The target is the Wolbachia addiction module antitoxin RelB: MGYDIIYSKRVLEEDFLALPQTIRSRVRRAVDSRLATNPKAIGKALSHEFKGYFRIRVSDYRVIYRINYLKHTVTITAMGHRKDIYERSPK

The starting binder, a nanobody, is: EVQLVESGGGLVQPGGSLRLSCAASGFPDFRIENIGWVRRAPGKGEELVARIIPALDTTSYADSVKGRFTISADISKNTAYLQMNSLRVEDTAVYYCAKARDYYTSLDVTFDYWGQGTLVTVSS

Folding the sequences together gives this model.
């Protein structure tokens, strides 16, 4: 039973295009193959102000997401460099 | 106003190819739209055959067309394309370009806006 992937508007408008082009292809593959299959097992659960969010790593970059277990959806909420990604609100 | 205008349909022999175009206008940002091709044949329901979000170039295909059809987009022209290769008689249908309401990357999406359709006939 797989998960449907949803991209937040901010990711579509800003975050994805701000990634280096070589990172973009790796992120797409990680999302399509790994997050759609087992998003809880392959990511790391985050805490504090990011509680309820998960992340995976692609080189020095991070993909932040939430899982809706009832709807079987994964919402990609942010992408960015590890130095910057946690400086903004998770919402 | 949002408009989707299809073109490129026609008569083709089995094994042949066609390329459908969907010219979009009236969208605030075509790059992030979730655009699909839906086909309808007599006696059959609607089938979403392919979808794309141009900015990510993320695509999904129905099993019935996987490996034969390719969806793509040209952001500079606000146009999506469906390249149909190795066509079969069962691909005969009216093909509609449609814009999804949501950014789901699966084939389980709801469409807000529809084009007029373009007829594709595959026959000897």
């Amino acid at each position: 039973m797989g998960y449907d992937i949803i991209y937040s508007k901010r990711v579509l408008e800003e975050d994805f295009l701000a990634l280096p082009q070589t990172i973009r292809s790796r992120v797409r593959r990680a999302v399509d193959s790994r997050l759609a299959t087992n998003p809880k097992a392959i990511g790391k659960a985050l805490s504090h102000e990011f509680k309820g969010y998960f992340r995976i790593r692609v080189s020095d970059y991070r993909v932040i997401y939430r899982i809706n277990y009832l709807k079987h959806t994964v919402t990609i909420t942010a992408m960015g460099h590890r130095k910057d990604i946690y400086e903004r609100s998770p919402k | 106003e949002v408009q989707l205008v299809e073109s490129g349909g026609g008569l083709v022999q089995p094994g042949g190819s066609l390329r459908l175009s969907c010219a979009a206008s009236g969208f605030p940002d075509f790059r992030i739209e979730n655009i699909g091709w839906v086909r309808r044949a007599p006696g059959k329901g609607e089938e979403l055959v392919a979808r794309i979000i141009p900015a990510l170039d993320t695509t999904s295909y129905a099993d019935s067309v996987k490996g034969r059809f390719t969806i793509s987009a040209d952001i500079s022209k606000n146009t999506a394309y469906l390249q149909m290769n190795s066509l079969r008689v069962e691909d005969t249908a009216v093909y509609y370009c449609a814009k999804a309401r949501d950014y789901y990357t699966s084939l389980d999406v709801t469409f807000d806006y529809w084009g007029q359709g373009t007829l594709v006939t595959v026959s000897s």

The site spans target strands (Asp4 to Tyr7, Thr73) and helices (Lys9, Leu12, Glu13, Phe16, Leu17, Arg28, Asp32). All structures and binding effects here come from prediction, not laboratory measurement. Each variant is made from and compared with the reference, the best design so far.

## Variant 1: Y103G

Problem: What's the verdict on Y103G, in CDR3?

Solution: Unfavourable, with weaker predicted binding. Glycine removes an aromatic ring and loosens the backbone, but neither design is placed reliably on the target, so contacts cannot explain the result.

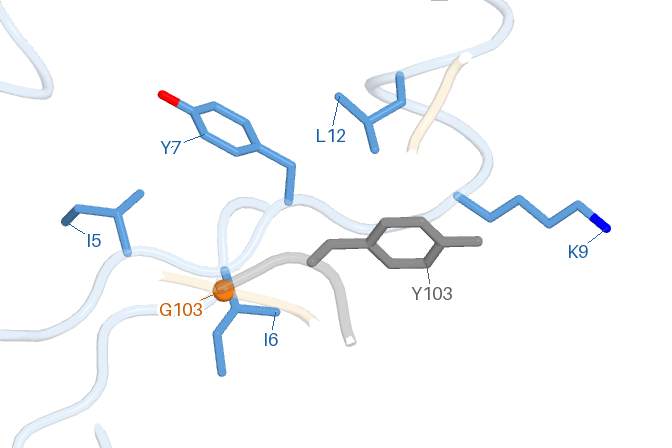
Y103G near target Tyr7, Lys9 and Leu12, with the old side chain gray, the new orange and target residues blue. Dashes in these pictures mark polar contacts in a single prediction; a bond that most other predictions lack is treated as absent in the text.

## Variant 2: T58R

Problem: Does T58R, in CDR2, leave affinity intact?

Solution: No, predicted affinity drops. A long, positive side chain replaces a small polar one; with both poses uncertain, the cause is unclear.

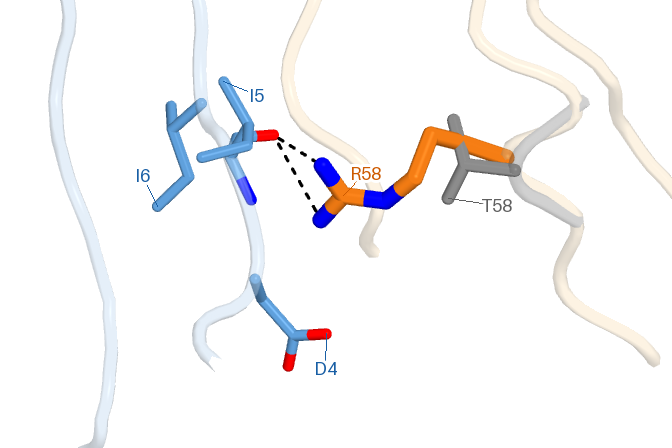
T58R near target Asp4, Ile5 and Ile6, with the old binder laid onto the new pose.

## Variant 3: D108N

Problem: Does D108N, in CDR3, tend to improve or spoil binding?

Solution: It improves predicted binding and becomes the reference. The binder now has a credible pose, with its Asn108 grazing target Asp4. Swapping an acid for a neutral amide may relieve repulsion there.

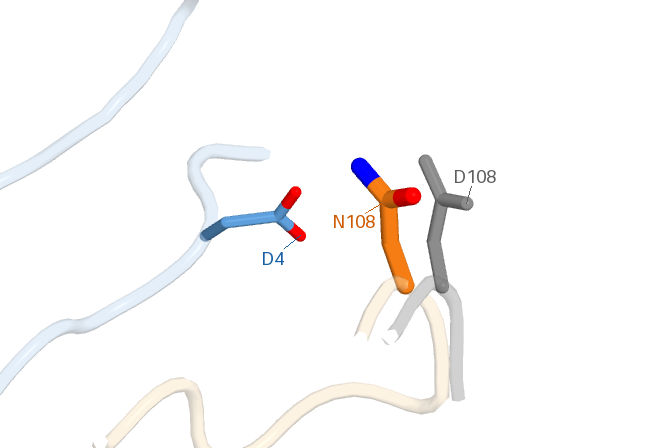
D108N beside target Asp4.

## Variant 4: T58N+Y103I

Problem: If T58N+Y103I were adopted, would it be worth keeping?

Solution: No, predicted binding declines sharply. In the reference, binder Thr58 brushes target Arg28, and binder Tyr103 rests against target Lys9 and Leu12. The variant has no dependable pose. Losing the ring is a plausible cause, but the changes are not separated.

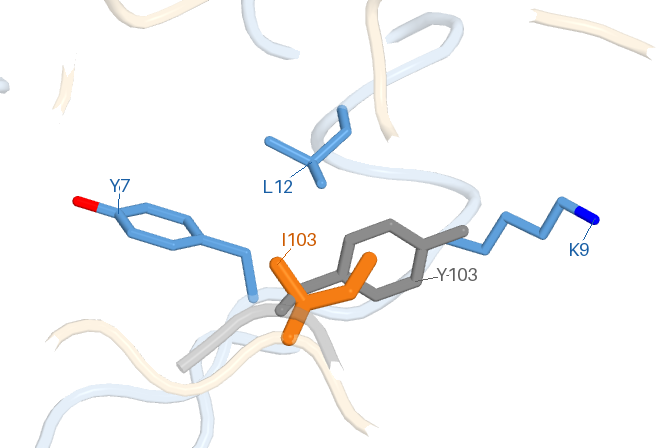
Y103I near target Tyr7, Lys9 and Leu12.

## Variant 5: D57Y+Y103R

Problem: What's the verdict on D57Y+Y103R?

Solution: Unfavourable: modelled binding weakens and the pose becomes uncertain. Binder Asp57, in CDR2, only skims target Arg28. Arginine at 103 would bring positive charge toward target Lys9, though either change could be responsible.

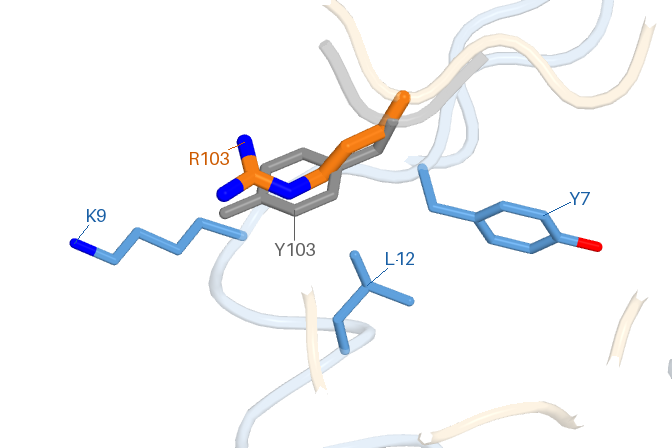
Y103R near target Tyr7, Lys9 and Leu12.

## Variant 6: I32L

Problem: Does I32L, in CDR1, leave affinity intact?

Solution: No, predicted affinity falls steeply. Binder Ile32 nestles against target Lys9, Leu12 and Glu13, whereas the variant cannot be placed reliably. Leucine is the same size but branches farther from the backbone, so shape probably matters here.

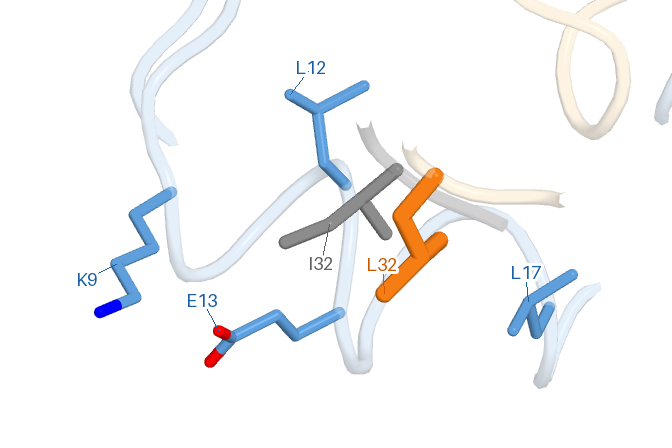
I32L among target Lys9, Leu12, Glu13 and Leu17.

## Variant 7: L56F+Y103M

Problem: Does L56F+Y103M improve or spoil binding?

Solution: It badly spoils predicted binding, leaving no trustworthy pose. Binder Leu56, in CDR2, sits against target Tyr7, Leu12 and Phe16, with a backbone hydrogen bond to target Arg28. Phenylalanine may crowd that spot, while methionine at 103 lacks tyrosine's flat face; neither effect is isolated.

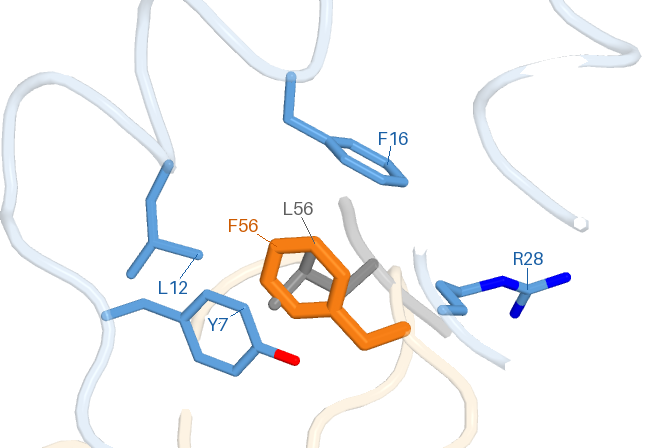
L56F among target Tyr7, Leu12, Phe16 and Arg28.

## Variant 8: L56Y

Problem: Would L56Y be worth keeping?

Solution: No, computed binding declines greatly, and no clear pose remains. This single change suggests that the hydrophobic patch around target Leu12 and Phe16 cannot accommodate a bulky ring with a polar tip.

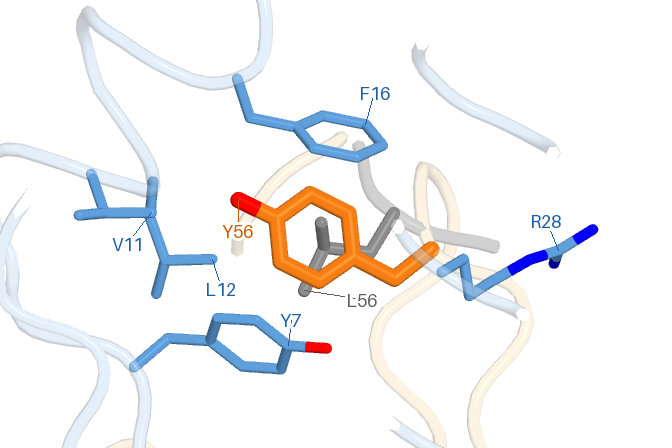
L56Y among target Tyr7, Val11, Leu12 and Phe16.

## Variant 9: L56T+S106Y

Problem: What's the verdict on L56T+S106Y?

Solution: Very unfavourable, with much weaker predicted binding and an unsettled pose. Threonine is shorter and more polar than leucine and may underfill the patch. Binder Ser106, in CDR3, hydrogen-bonds to target Asp4, which tyrosine may be too long to do. Either loss could matter.

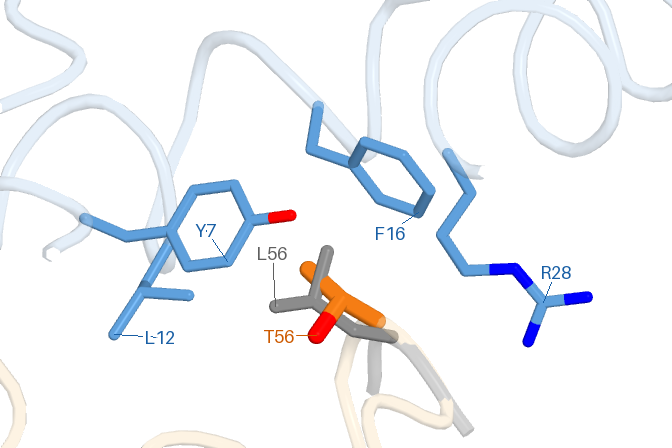
L56T among target Tyr7, Leu12, Phe16 and Arg28.

## Variant 10: Y104F

Problem: Does Y104F, in CDR3, leave affinity intact?

Solution: Yes, predicted affinity is about the same. Both rings lie against target Asp4 and Ile6, and phenylalanine also reaches target Thr73. The hydroxyl seems dispensable, but the reference keeps tyrosine.

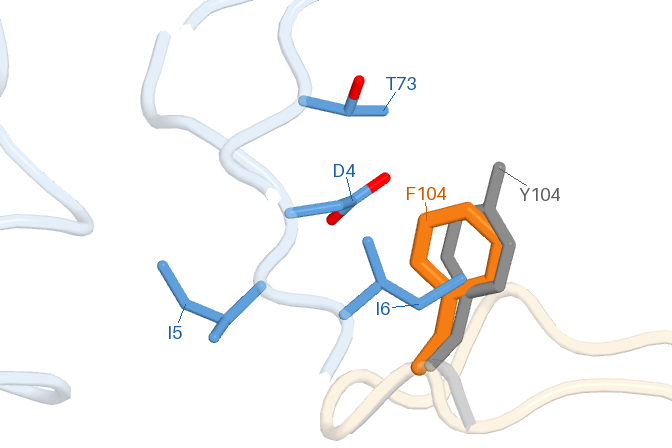
Y104F near target Asp4, Ile6 and Thr73.

## Variant 11: Y103E

Problem: Is Y103E likely to improve or spoil binding?

Solution: It is predicted to spoil it severely, and the placement becomes unreliable. Glutamate might seem a partner for target Lys9, but the tyrosine ring's packing against that lysine and target Leu12 appears to be worth more.

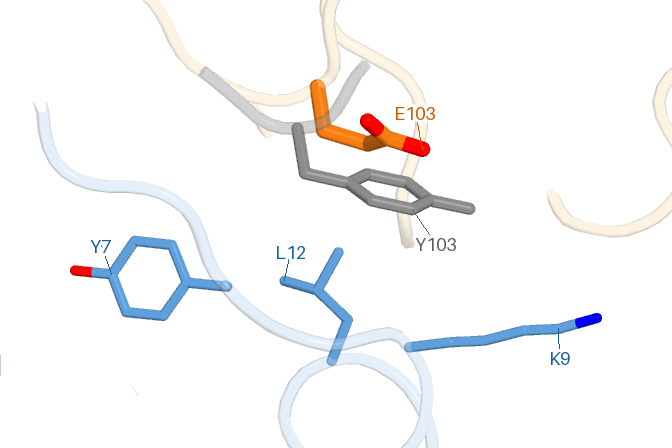
Y103E near target Tyr7, Lys9 and Leu12.

## Variant 12: D57A+Y104R

Problem: If D57A+Y104R were adopted, would it be worth keeping?

Solution: Yes, predicted binding improves greatly, and both changes join D108N in the reference. Binder Arg104 keeps tyrosine's contact with target Ile6 and forms a salt bridge with target Asp4. Binder Ala57 gives up aspartate's faint contact with target Arg28.

Nearby, binder Tyr103 gains a backbone-to-backbone hydrogen bond with target Tyr7, and binder Ser106 settles against target Asp4, while binder Thr105 loses a hydrogen bond to the backbone of target Ile5. The charge pair is an appealing explanation, but this variant cannot divide the credit.

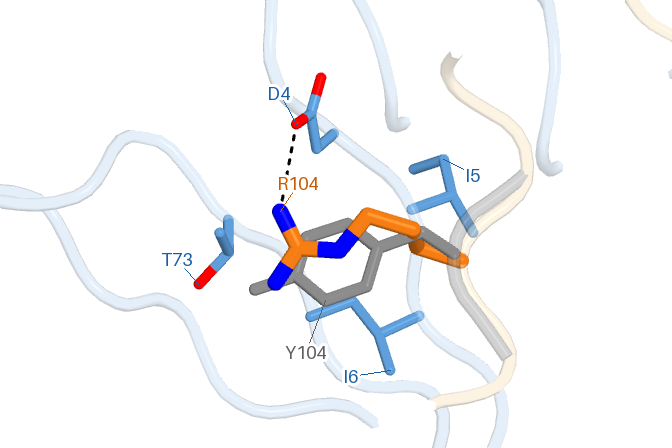
Y104R near target Asp4, Ile5, Ile6 and Thr73.

## Variant 13: A55V

Problem: What's the verdict on A55V, in CDR2?

Solution: Favourable: predicted binding improves, and the change is carried forward. Binder Ala55 hardly reaches target Phe16, whereas valine presses against target Leu12 and Leu17. Binder Ile53 now meets target Leu12 too. The extra methyl groups probably cover more of the helix's hydrophobic face.

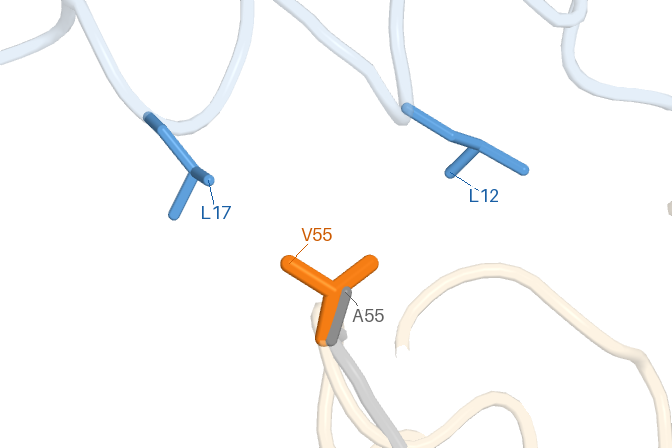
A55V beside target Leu12 and Leu17.

## Variant 14: T58S

Problem: Does T58S leave affinity intact?

Solution: Yes, modelled affinity holds, and the reference stands. Binder Thr58 leans on target Arg28, while serine, one methyl smaller, makes no lasting contact. That packing apparently contributes little.

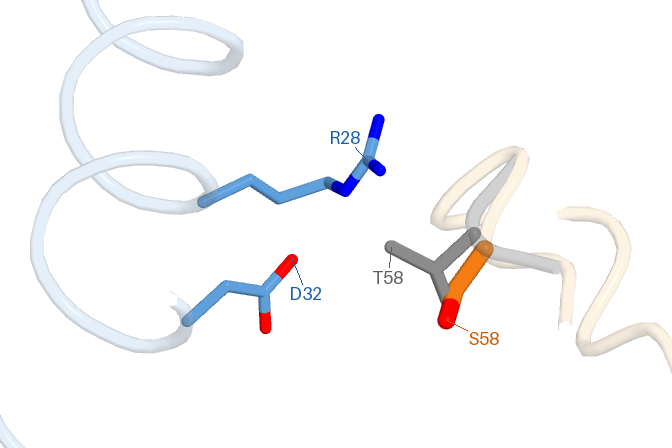
T58S near target Arg28 and Asp32.

## Variant 15: R31K+Y103F

Problem: Does R31K+Y103F tend to improve or spoil binding?

Solution: It is predicted to do neither, so the reference stays. In CDR1, binder Arg31 skims target Glu13 and Leu17, while lysine rests on that leucine. Binder Phe103 preserves the backbone bond to target Tyr7 and the packing against target Tyr7, Lys9 and Leu12, suggesting that the ring matters more than its hydroxyl.

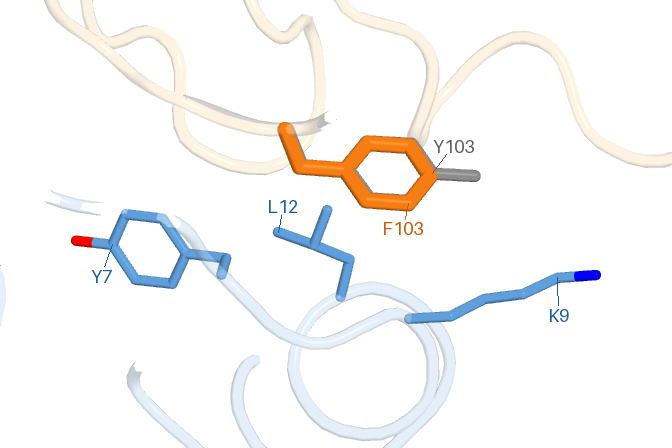
Y103F near target Tyr7, Lys9 and Leu12.

## Variant 16: R104F

Problem: Would R104F be worth adopting?

Solution: No, predicted binding declines. Phenylalanine touches target Asp4, Ile6 and Thr73 but cannot form the salt bridge, and binder Ile53 loses contact with target Leu12. This isolates a benefit of arginine, probably its charge.

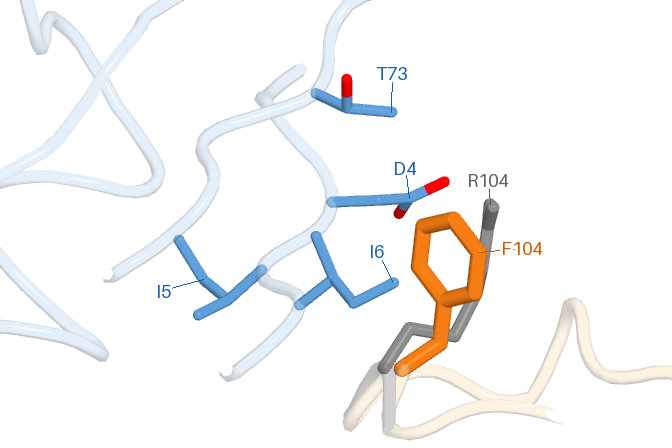
R104F near target Asp4, Ile6 and Thr73.

## Variant 17: A57E

Problem: What's the verdict on A57E?

Solution: Neutral. Computed binding barely changes, and alanine stays. Binder Ala57 just grazes target Arg28 in this reference, and glutamate finds no steady partner. Tolerance of an acid here hints that the gain from D57A+Y104R owes little to removing a negative charge.

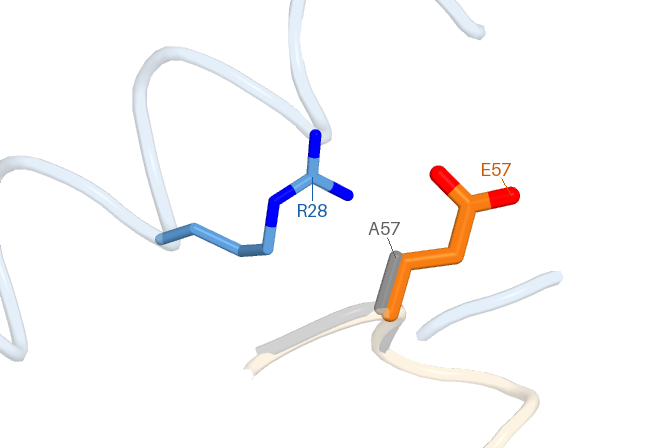
A57E near target Arg28.

## Variant 18: Y103D

Problem: Does Y103D leave affinity intact?

Solution: No, predicted affinity drops sharply. Aspartate still touches target Leu12 but loses the backbone bond to target Tyr7 and the packing against target Tyr7 and Lys9. Binder Ile53 also parts from target Leu12. A short, charged side chain apparently cannot replace the ring.

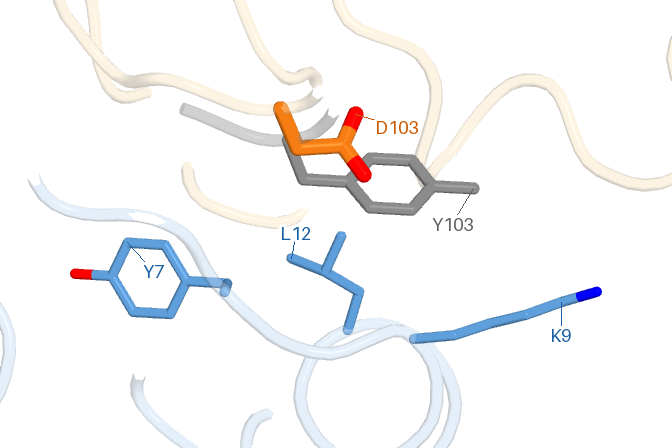
Y103D near target Tyr7, Lys9 and Leu12.

## The resulting design

The best design is A55V+D57A+Y104R+D108N, with a confidently modelled interface and far better predicted binding than the start: EVQLVESGGGLVQPGGSLRLSCAASGFPDFRIENIGWVRRAPGKGEELVARIIPVLATTSYADSVKGRFTISADISKNTAYLQMNSLRVEDTAVYYCAKARDYRTSLNVTFDYWGQGTLVTVSS

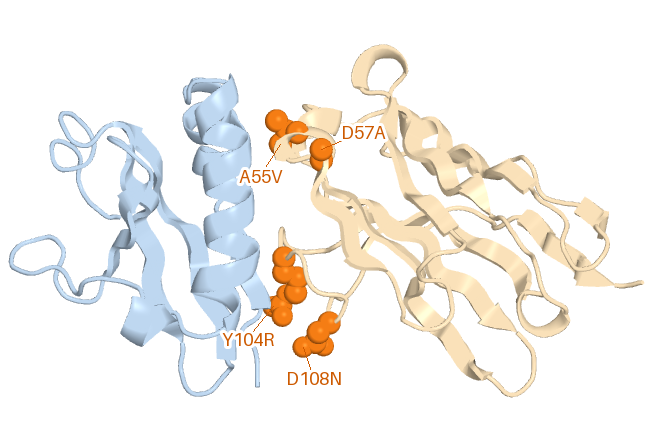
The whole final complex, with the target pale blue, the binder pale orange and side chains that differ from the start as orange spheres.

Along the target's strand, the predictions favour a CDR3 that pairs backbone to backbone, binder Tyr103 with target Tyr7 and binder Thr105 with target Ile5. They favour an aromatic ring at binder position 103 and, around target Asp4, a positive arginine at 104 and a neutral amide at 108. Binder Ser106 adds a hydrogen bond there, though its value is not tested alone.

On the helical face around target Leu12, they favour closely fitted aliphatic side chains: binder Ile32, Val55 and Leu56, with Ile53 alongside. Binder positions 31, 57 and 58 tolerate some variation. Binder Asp29 remains near the like-charged target Glu13, with untested consequences.

The changes to avoid in the binder, by these predictions, are removing the ring at 103, putting an acid at 108, shifting the branch at 32, placing an aromatic ring at 56 and, on the evidence of uncertain poses, arginine at 58.